Engineer: A tryptophan stands out among the isoleucines and charged residues at this site on the target, a DUF3781 domain-containing protein.

The target sequence is MNDLIINIDKIHTTELGLQRIKKNLALENVDVINWCKQKIRIADDIIRRGKNWYVQVDNAVITINSYSYTIITAHKKV

The starting nanobody is QVQLQESGGGLVQAGGSLRLSCTTSGRTDNIYLESWFRQAPGEEREFVGAIFRSTGSTYYADSVKGRFTISRDNAKNTFYLQMNSLKTEDTAVYYCAALVEFLSGGIYRYKQYWGQGTQVTVSS

Here is the predicted structure of the unmutated complex.
Amino acid sequence: MNDLIINIDKIHTTELGLQRIKKNLALENVDVINWCKQKIRIADDIIRRGKNWYVQVDNAVITINSYSYTIITAHKKV
Amino acid sequence: QVQLQESGGGLVQAGGSLRLSCTTSGRTDNIYLESWFRQAPGEEREFVGAIFRSTGSTYYADSVKGRFTISRDNAKNTFYLQMNSLKTEDTAVYYCAALVEFLSGGIYRYKQYWGQGTQVTVSS
Repeated sequence: MNDLIINIDKIHTTELGLQRIKKNLALENVDVINWCKQKIRIADDIIRRGKNWYVQVDNAVITINSYSYTIITAHKKV
Repeated sequence: QVQLQESGGGLVQAGGSLRLSCTTSGRTDNIYLESWFRQAPGEEREFVGAIFRSTGSTYYADSVKGRFTISRDNAKNTFYLQMNSLKTEDTAVYYCAALVEFLSGGIYRYKQYWGQGTQVTVSS
């Protein structure tokens, strides 16, 4: 069951997570959380594996804990 | 494995109403979520609203709450977007989408399928 979309407003990240996402995706001066929410809504694929959702959109993967809605990381696909 | 086709788009005056339909076909048993999106020229595709297949619960973007309603007819494999009190800023290509749950390699996966889009134009 995928309840990520219904709970999208609960999405958040840590200070370390924020720095990782900005670096990995070159999102300087961007509201990273809002950017992630927008991308999740249009995602091509969402994979629930273990404790996480893996959201594939454009050329990126966003990893989100399914219990806390914490964005763990996001990075470009190889 | 799921095909979606929108219908019902057209020209309507501001303040008017229009109902869009989306017919789903193919392997529809595992549809988890049915959604409407829209895209105005030069803009990114924007979420409008969705209906959960199992519960029938609906969710809407703030910009359309109170004016738009999503419903589903299971017998026809069709879901609808009823648009009331239309504004010129509602002008866009509207897309329906279905998020399908399936098992692949022992992992649950959710894949989004899209319709081709239907134009809605709201004139002042």

How are swaps judged?

Analyst: Structures and binding changes alike come from computer predictions, with nothing measured at the bench. Each step is compared with the template, the best design so far. Numbering is sequential along each chain and follows no antibody scheme.

Engineer: The first swap is E101Y in the binder's CDR3, where the glutamate grazes target M1.

Analyst: It is predicted to be deleterious. The tyrosine finds no steady contact, and binder Y59 leaves target I6, so the larger ring may shift the loops.

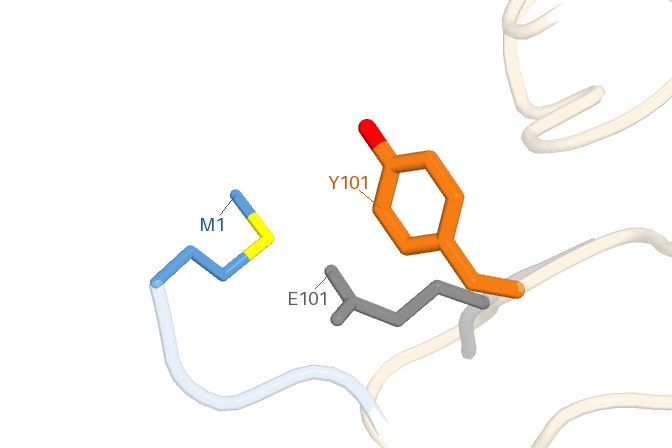
Binder swap E101Y near target M1, with the old side chain gray, the new one orange and target residues blue. In every panel, a dashed line is a polar contact in that particular model; the description keeps to bonds found in a majority of the models.

Engineer: What about R109K? This CDR3 arginine forms a salt bridge with target D45 and rests against I47.

Analyst: Predicted binding is far weaker. The nanobody cannot be placed reliably, so the cause is unclear, but keeping the positive charge is evidently not enough.

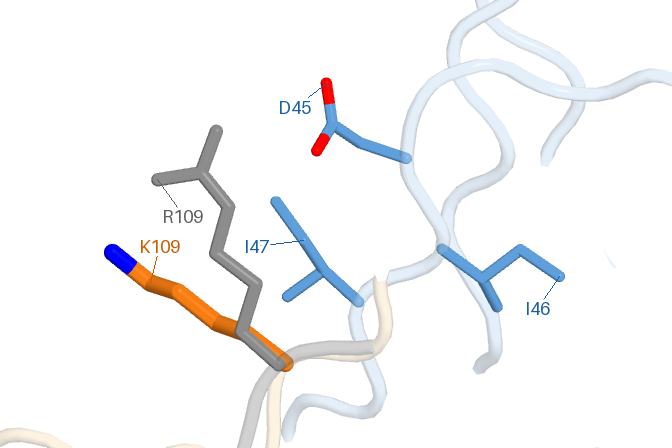
Binder swap R109K with target D45, I46 and I47.

Engineer: And K111H, at a CDR3 lysine that brushes target D44 and D45?

Analyst: That is predicted to be neutral, so the template stays. Histidine hydrogen-bonds to D45 and the D44 backbone, while binder R109 loses its salt bridge and sits near the positive target R49. The gains and losses may cancel.

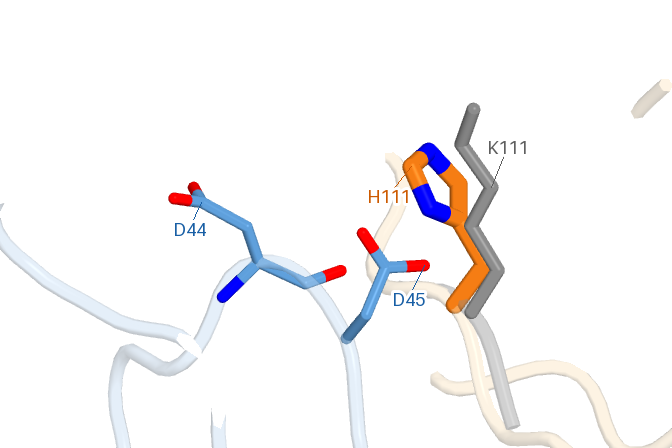
Binder swap K111H with target D44 and D45.

Engineer: In CDR1, Y32K replaces a tyrosine in light contact with target M1, N2 and D3.

Analyst: The swap is computed to be unfavorable. Lysine only skims M1 and D3, forming no salt bridge, and binder Q112 loses its backbone hydrogen bond with target D44. The cost may therefore be indirect.

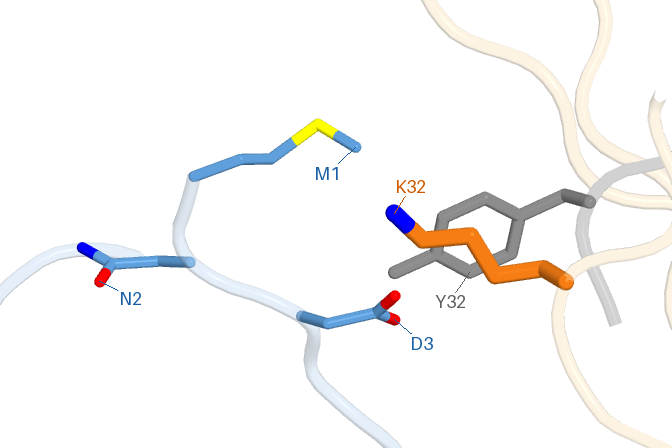
Binder swap Y32K with target M1, N2 and D3.

Engineer: Y59G removes a CDR2 ring that lies against target I6. What happens?

Analyst: Predicted binding is weaker, and no dependable arrangement of the complex emerges. Glycine may loosen the local backbone, though there are no contacts to confirm that.

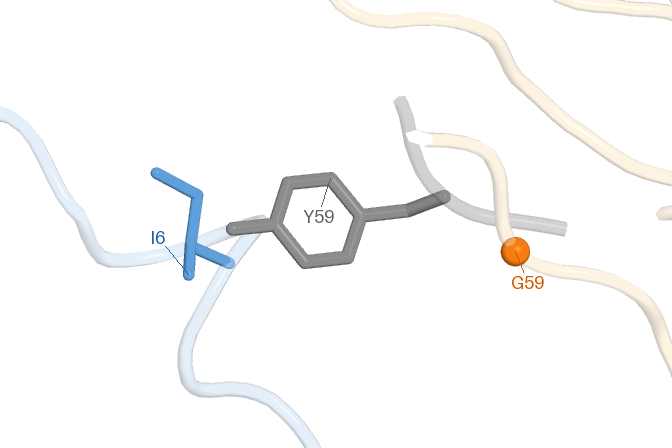
Binder swap Y59G with target I6.

Engineer: F52P changes another CDR2 ring touching target I6.

Analyst: This one is predicted to be neutral and is not kept. Proline makes no lasting contact, and binder Y59 also loses I6. That packing seems dispensable, which suggests Y59G costs something else.

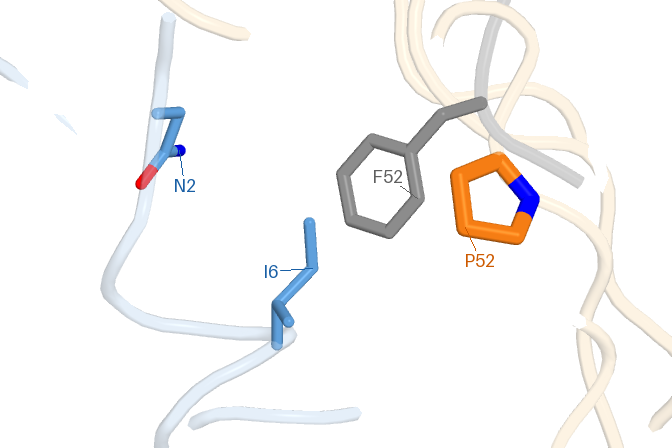
Binder swap F52P with target N2 and I6.

Engineer: Back at the binder lysine that brushes target D44 and D45, how does K111Y fare?

Analyst: It is computed to be strongly unfavorable, leaving no trustworthy placement. Since histidine is tolerated, tyrosine's larger ring may be hard to accommodate here.

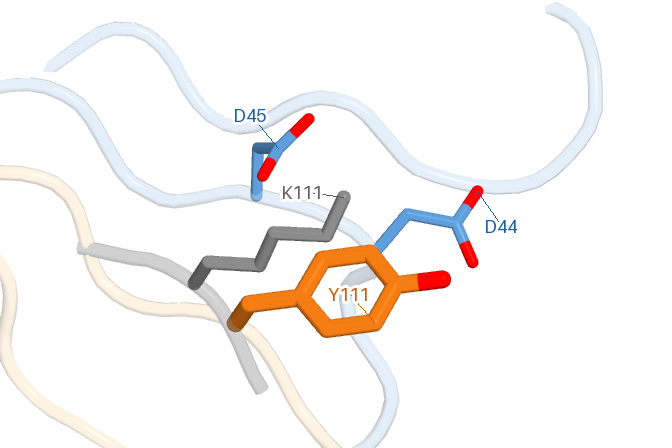
Binder swap K111Y with target D44 and D45.

Engineer: L99Q changes a CDR3 leucine with no steady hold on the target.

Analyst: Predicted binding is about the same. Glutamine adds a hydrogen bond to target N2, perhaps worth little more than the bonds to water it replaces. The starting design remains the template.

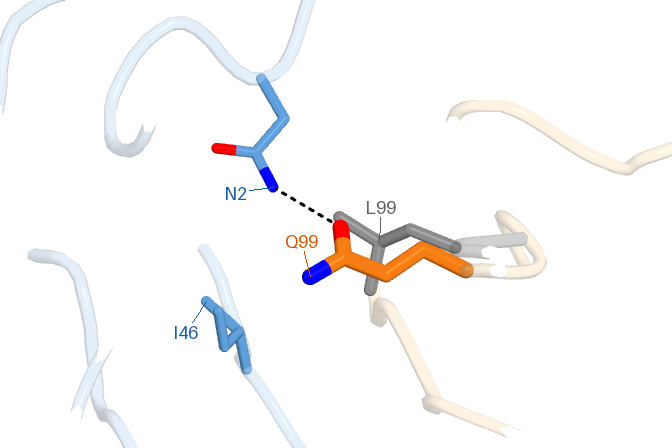
Binder swap L99Q with target N2 and I46.

Engineer: What of Y108R in CDR3? The tyrosine's backbone hydrogen-bonds to that of target R48.

Analyst: It is predicted to be beneficial and enters the template. The backbone bond persists, but the arginine sits near the like-charged R48, and binder L33 and Y59 lose their packing against target I5 and I6, respectively. These contacts don't explain the gain.

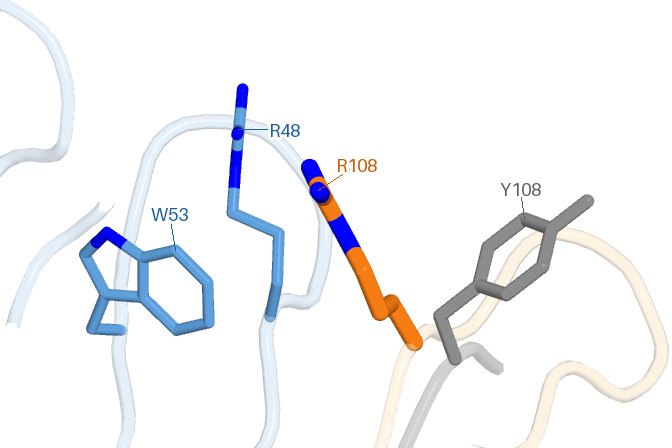
Binder swap Y108R with target R48 and W53.

Engineer: Next is Q112F. This CDR3 glutamine hydrogen-bonds to the backbone of target R41 and pairs backbone to backbone with D44.

Analyst: Predicted binding is much weaker, and the complex has no reliable geometry. Phenylalanine's side chain cannot hydrogen-bond, and its bulk may also disturb the backbone pairing.

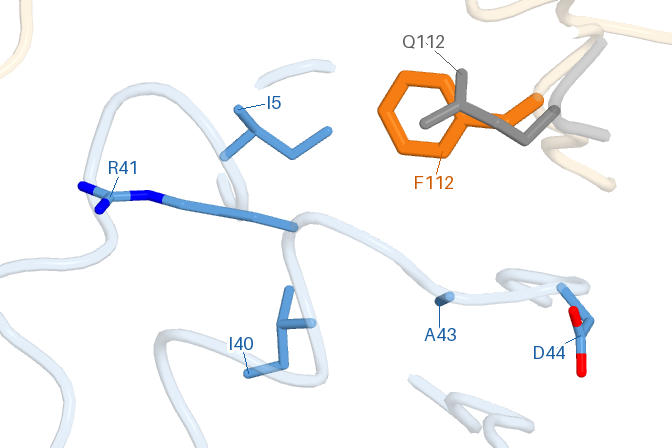
Binder swap Q112F with target residues including R41, A43 and D44.

Engineer: In this template, binder L99 just reaches target I5. What does L99R do?

Analyst: It is computed to be favorable and is carried forward with Y108R. Arginine hydrogen-bonds to the backbone of target A43 and lies against I46, while binder L33 regains target I5. Its length probably helps, offering a nonpolar stem for packing and a polar tip for the backbone.

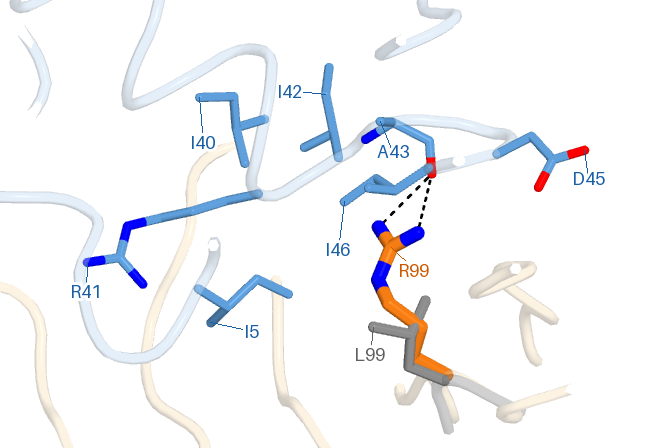
Binder swap L99R with target residues including I5, A43 and I46.

Engineer: Y110L alters a CDR3 residue that pairs with the backbone of target I46 and presses against I46 and the tryptophan, W53.

Analyst: Predicted binding is stronger, so this joins the template. Leucine keeps all those contacts. A smaller nonpolar side chain may fit this patch more comfortably, though the contacts alone don't show why.

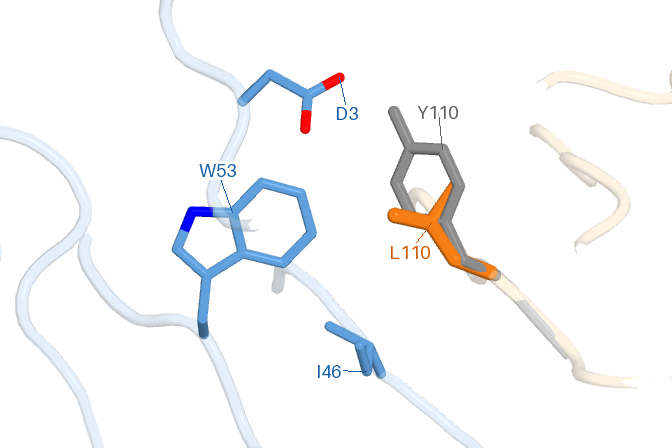
Binder swap Y110L with target D3, I46 and W53.

Engineer: R109E reverses the charge of the binder arginine, which lies along target D45 and I47 and forms a salt bridge with D45.

Analyst: The reversal is predicted to be neutral, and arginine stays. Glutamate keeps both packing contacts despite facing a like charge. Packing may matter more than the salt bridge, although lysine's large penalty remains unexplained.

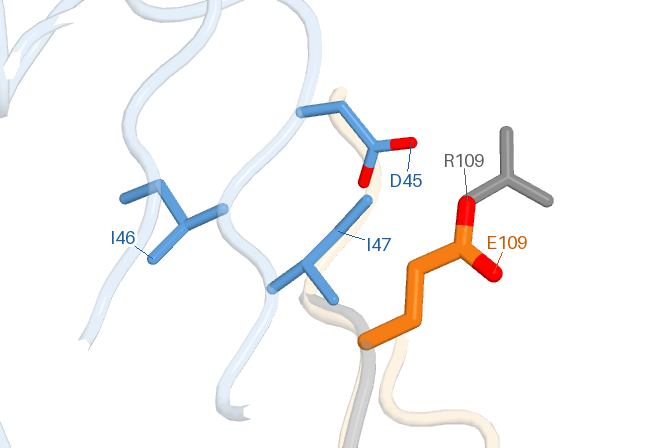
Binder swap R109E with target D45, I46 and I47.

Engineer: How about R99F? Binder R99 now touches target I5 and I46 and hydrogen-bonds to the backbones of R41 and A43.

Analyst: Predicted binding hardly changes, so the template stands. Phenylalanine keeps the packing without the hydrogen bonds. Binder Q112 gains a bond to the target A43 backbone, while binder L110 loses its packing against I46 and W53. Reaching I46, which leucine and glutamine at 99 don't steadily do, may be what counts.

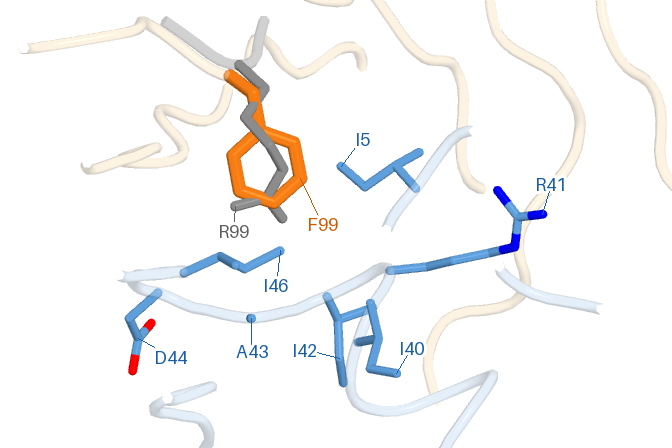
Binder swap R99F with target residues including I5, R41, A43 and I46.

Engineer: I107T changes a CDR3 isoleucine that skims target I47, R48 and R49.

Analyst: It is predicted to be neutral and is left out. Threonine makes the same faint contacts, suggesting this side chain contributes little.

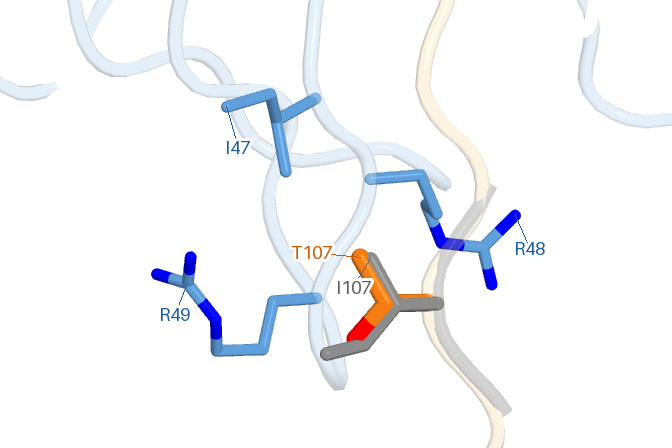
Binder swap I107T with target I47, R48 and R49.

Engineer: And R108P? Binder R108 now forms a salt bridge with target D3, leans on W53 and keeps its backbone bond with R48.

Analyst: That is computed to be unfavorable. Proline retains the backbone bond and rests against R48, but the D3 and W53 contacts vanish, and binder L110 also leaves W53. Those losses probably account for the drop.

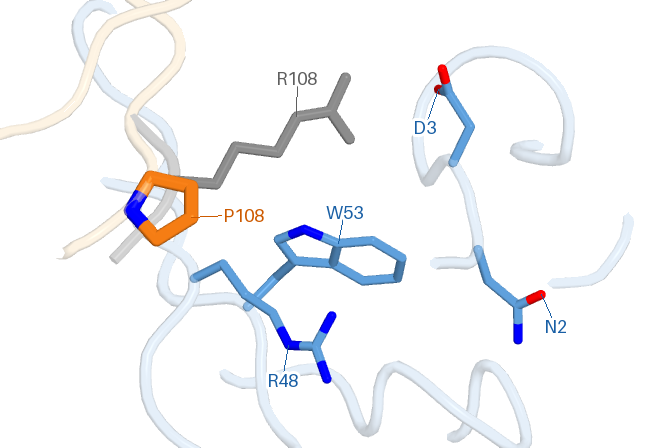
Binder swap R108P with target N2, D3, R48 and W53.

Engineer: Which design comes out best overall?

Analyst: The one carrying L99R, Y108R and Y110L. Its predicted binding is far stronger than the starting design's, and its interface is modelled with confidence.

Its sequence is QVQLQESGGGLVQAGGSLRLSCTTSGRTDNIYLESWFRQAPGEEREFVGAIFRSTGSTYYADSVKGRFTISRDNAKNTFYLQMNSLKTEDTAVYYCAARVEFLSGGIRRLKQYWGQGTQVTVSS

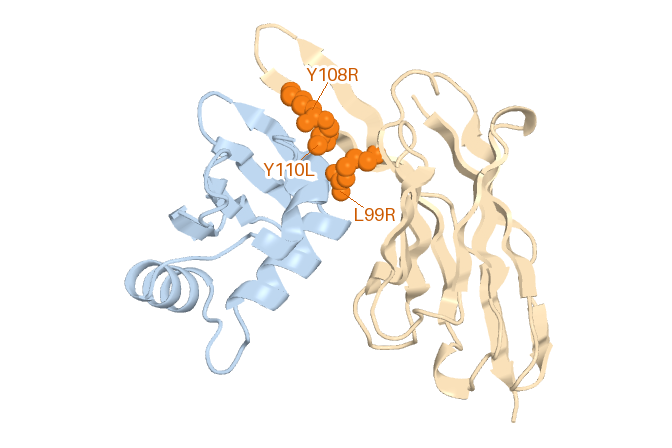
The whole final complex, with the target pale blue, the binder pale orange and the side chains from L99R, Y108R and Y110L as orange spheres.

Engineer: So what does this target want from a binder?

Analyst: The predictions favor a CDR3 that runs along the target's strand, with binder 108, 110 and 112 pairing backbone to backbone with target R48, I46 and D44. On the binder, they favor arginine at 108, reaching target D3 and W53, leucine at 110 against I46 and W53, and glutamine at 112, bonding to the R41 backbone. Binder 99 suits a large side chain that reaches target I5 and I46, whether arginine or phenylalanine. Binder 109 accepts arginine or glutamate against target D45 and I47.

Around that core, binder Y32 and L33 cover target I5. Framework F37, F47 and W114 cover target R41 and I42, and binder E44 forms a salt bridge with target K39, though no swap tests these framework contacts.

The predictions argue most strongly against R109K, K111Y and Q112F in the binder, and also against Y32K, Y59G, E101Y and R108P.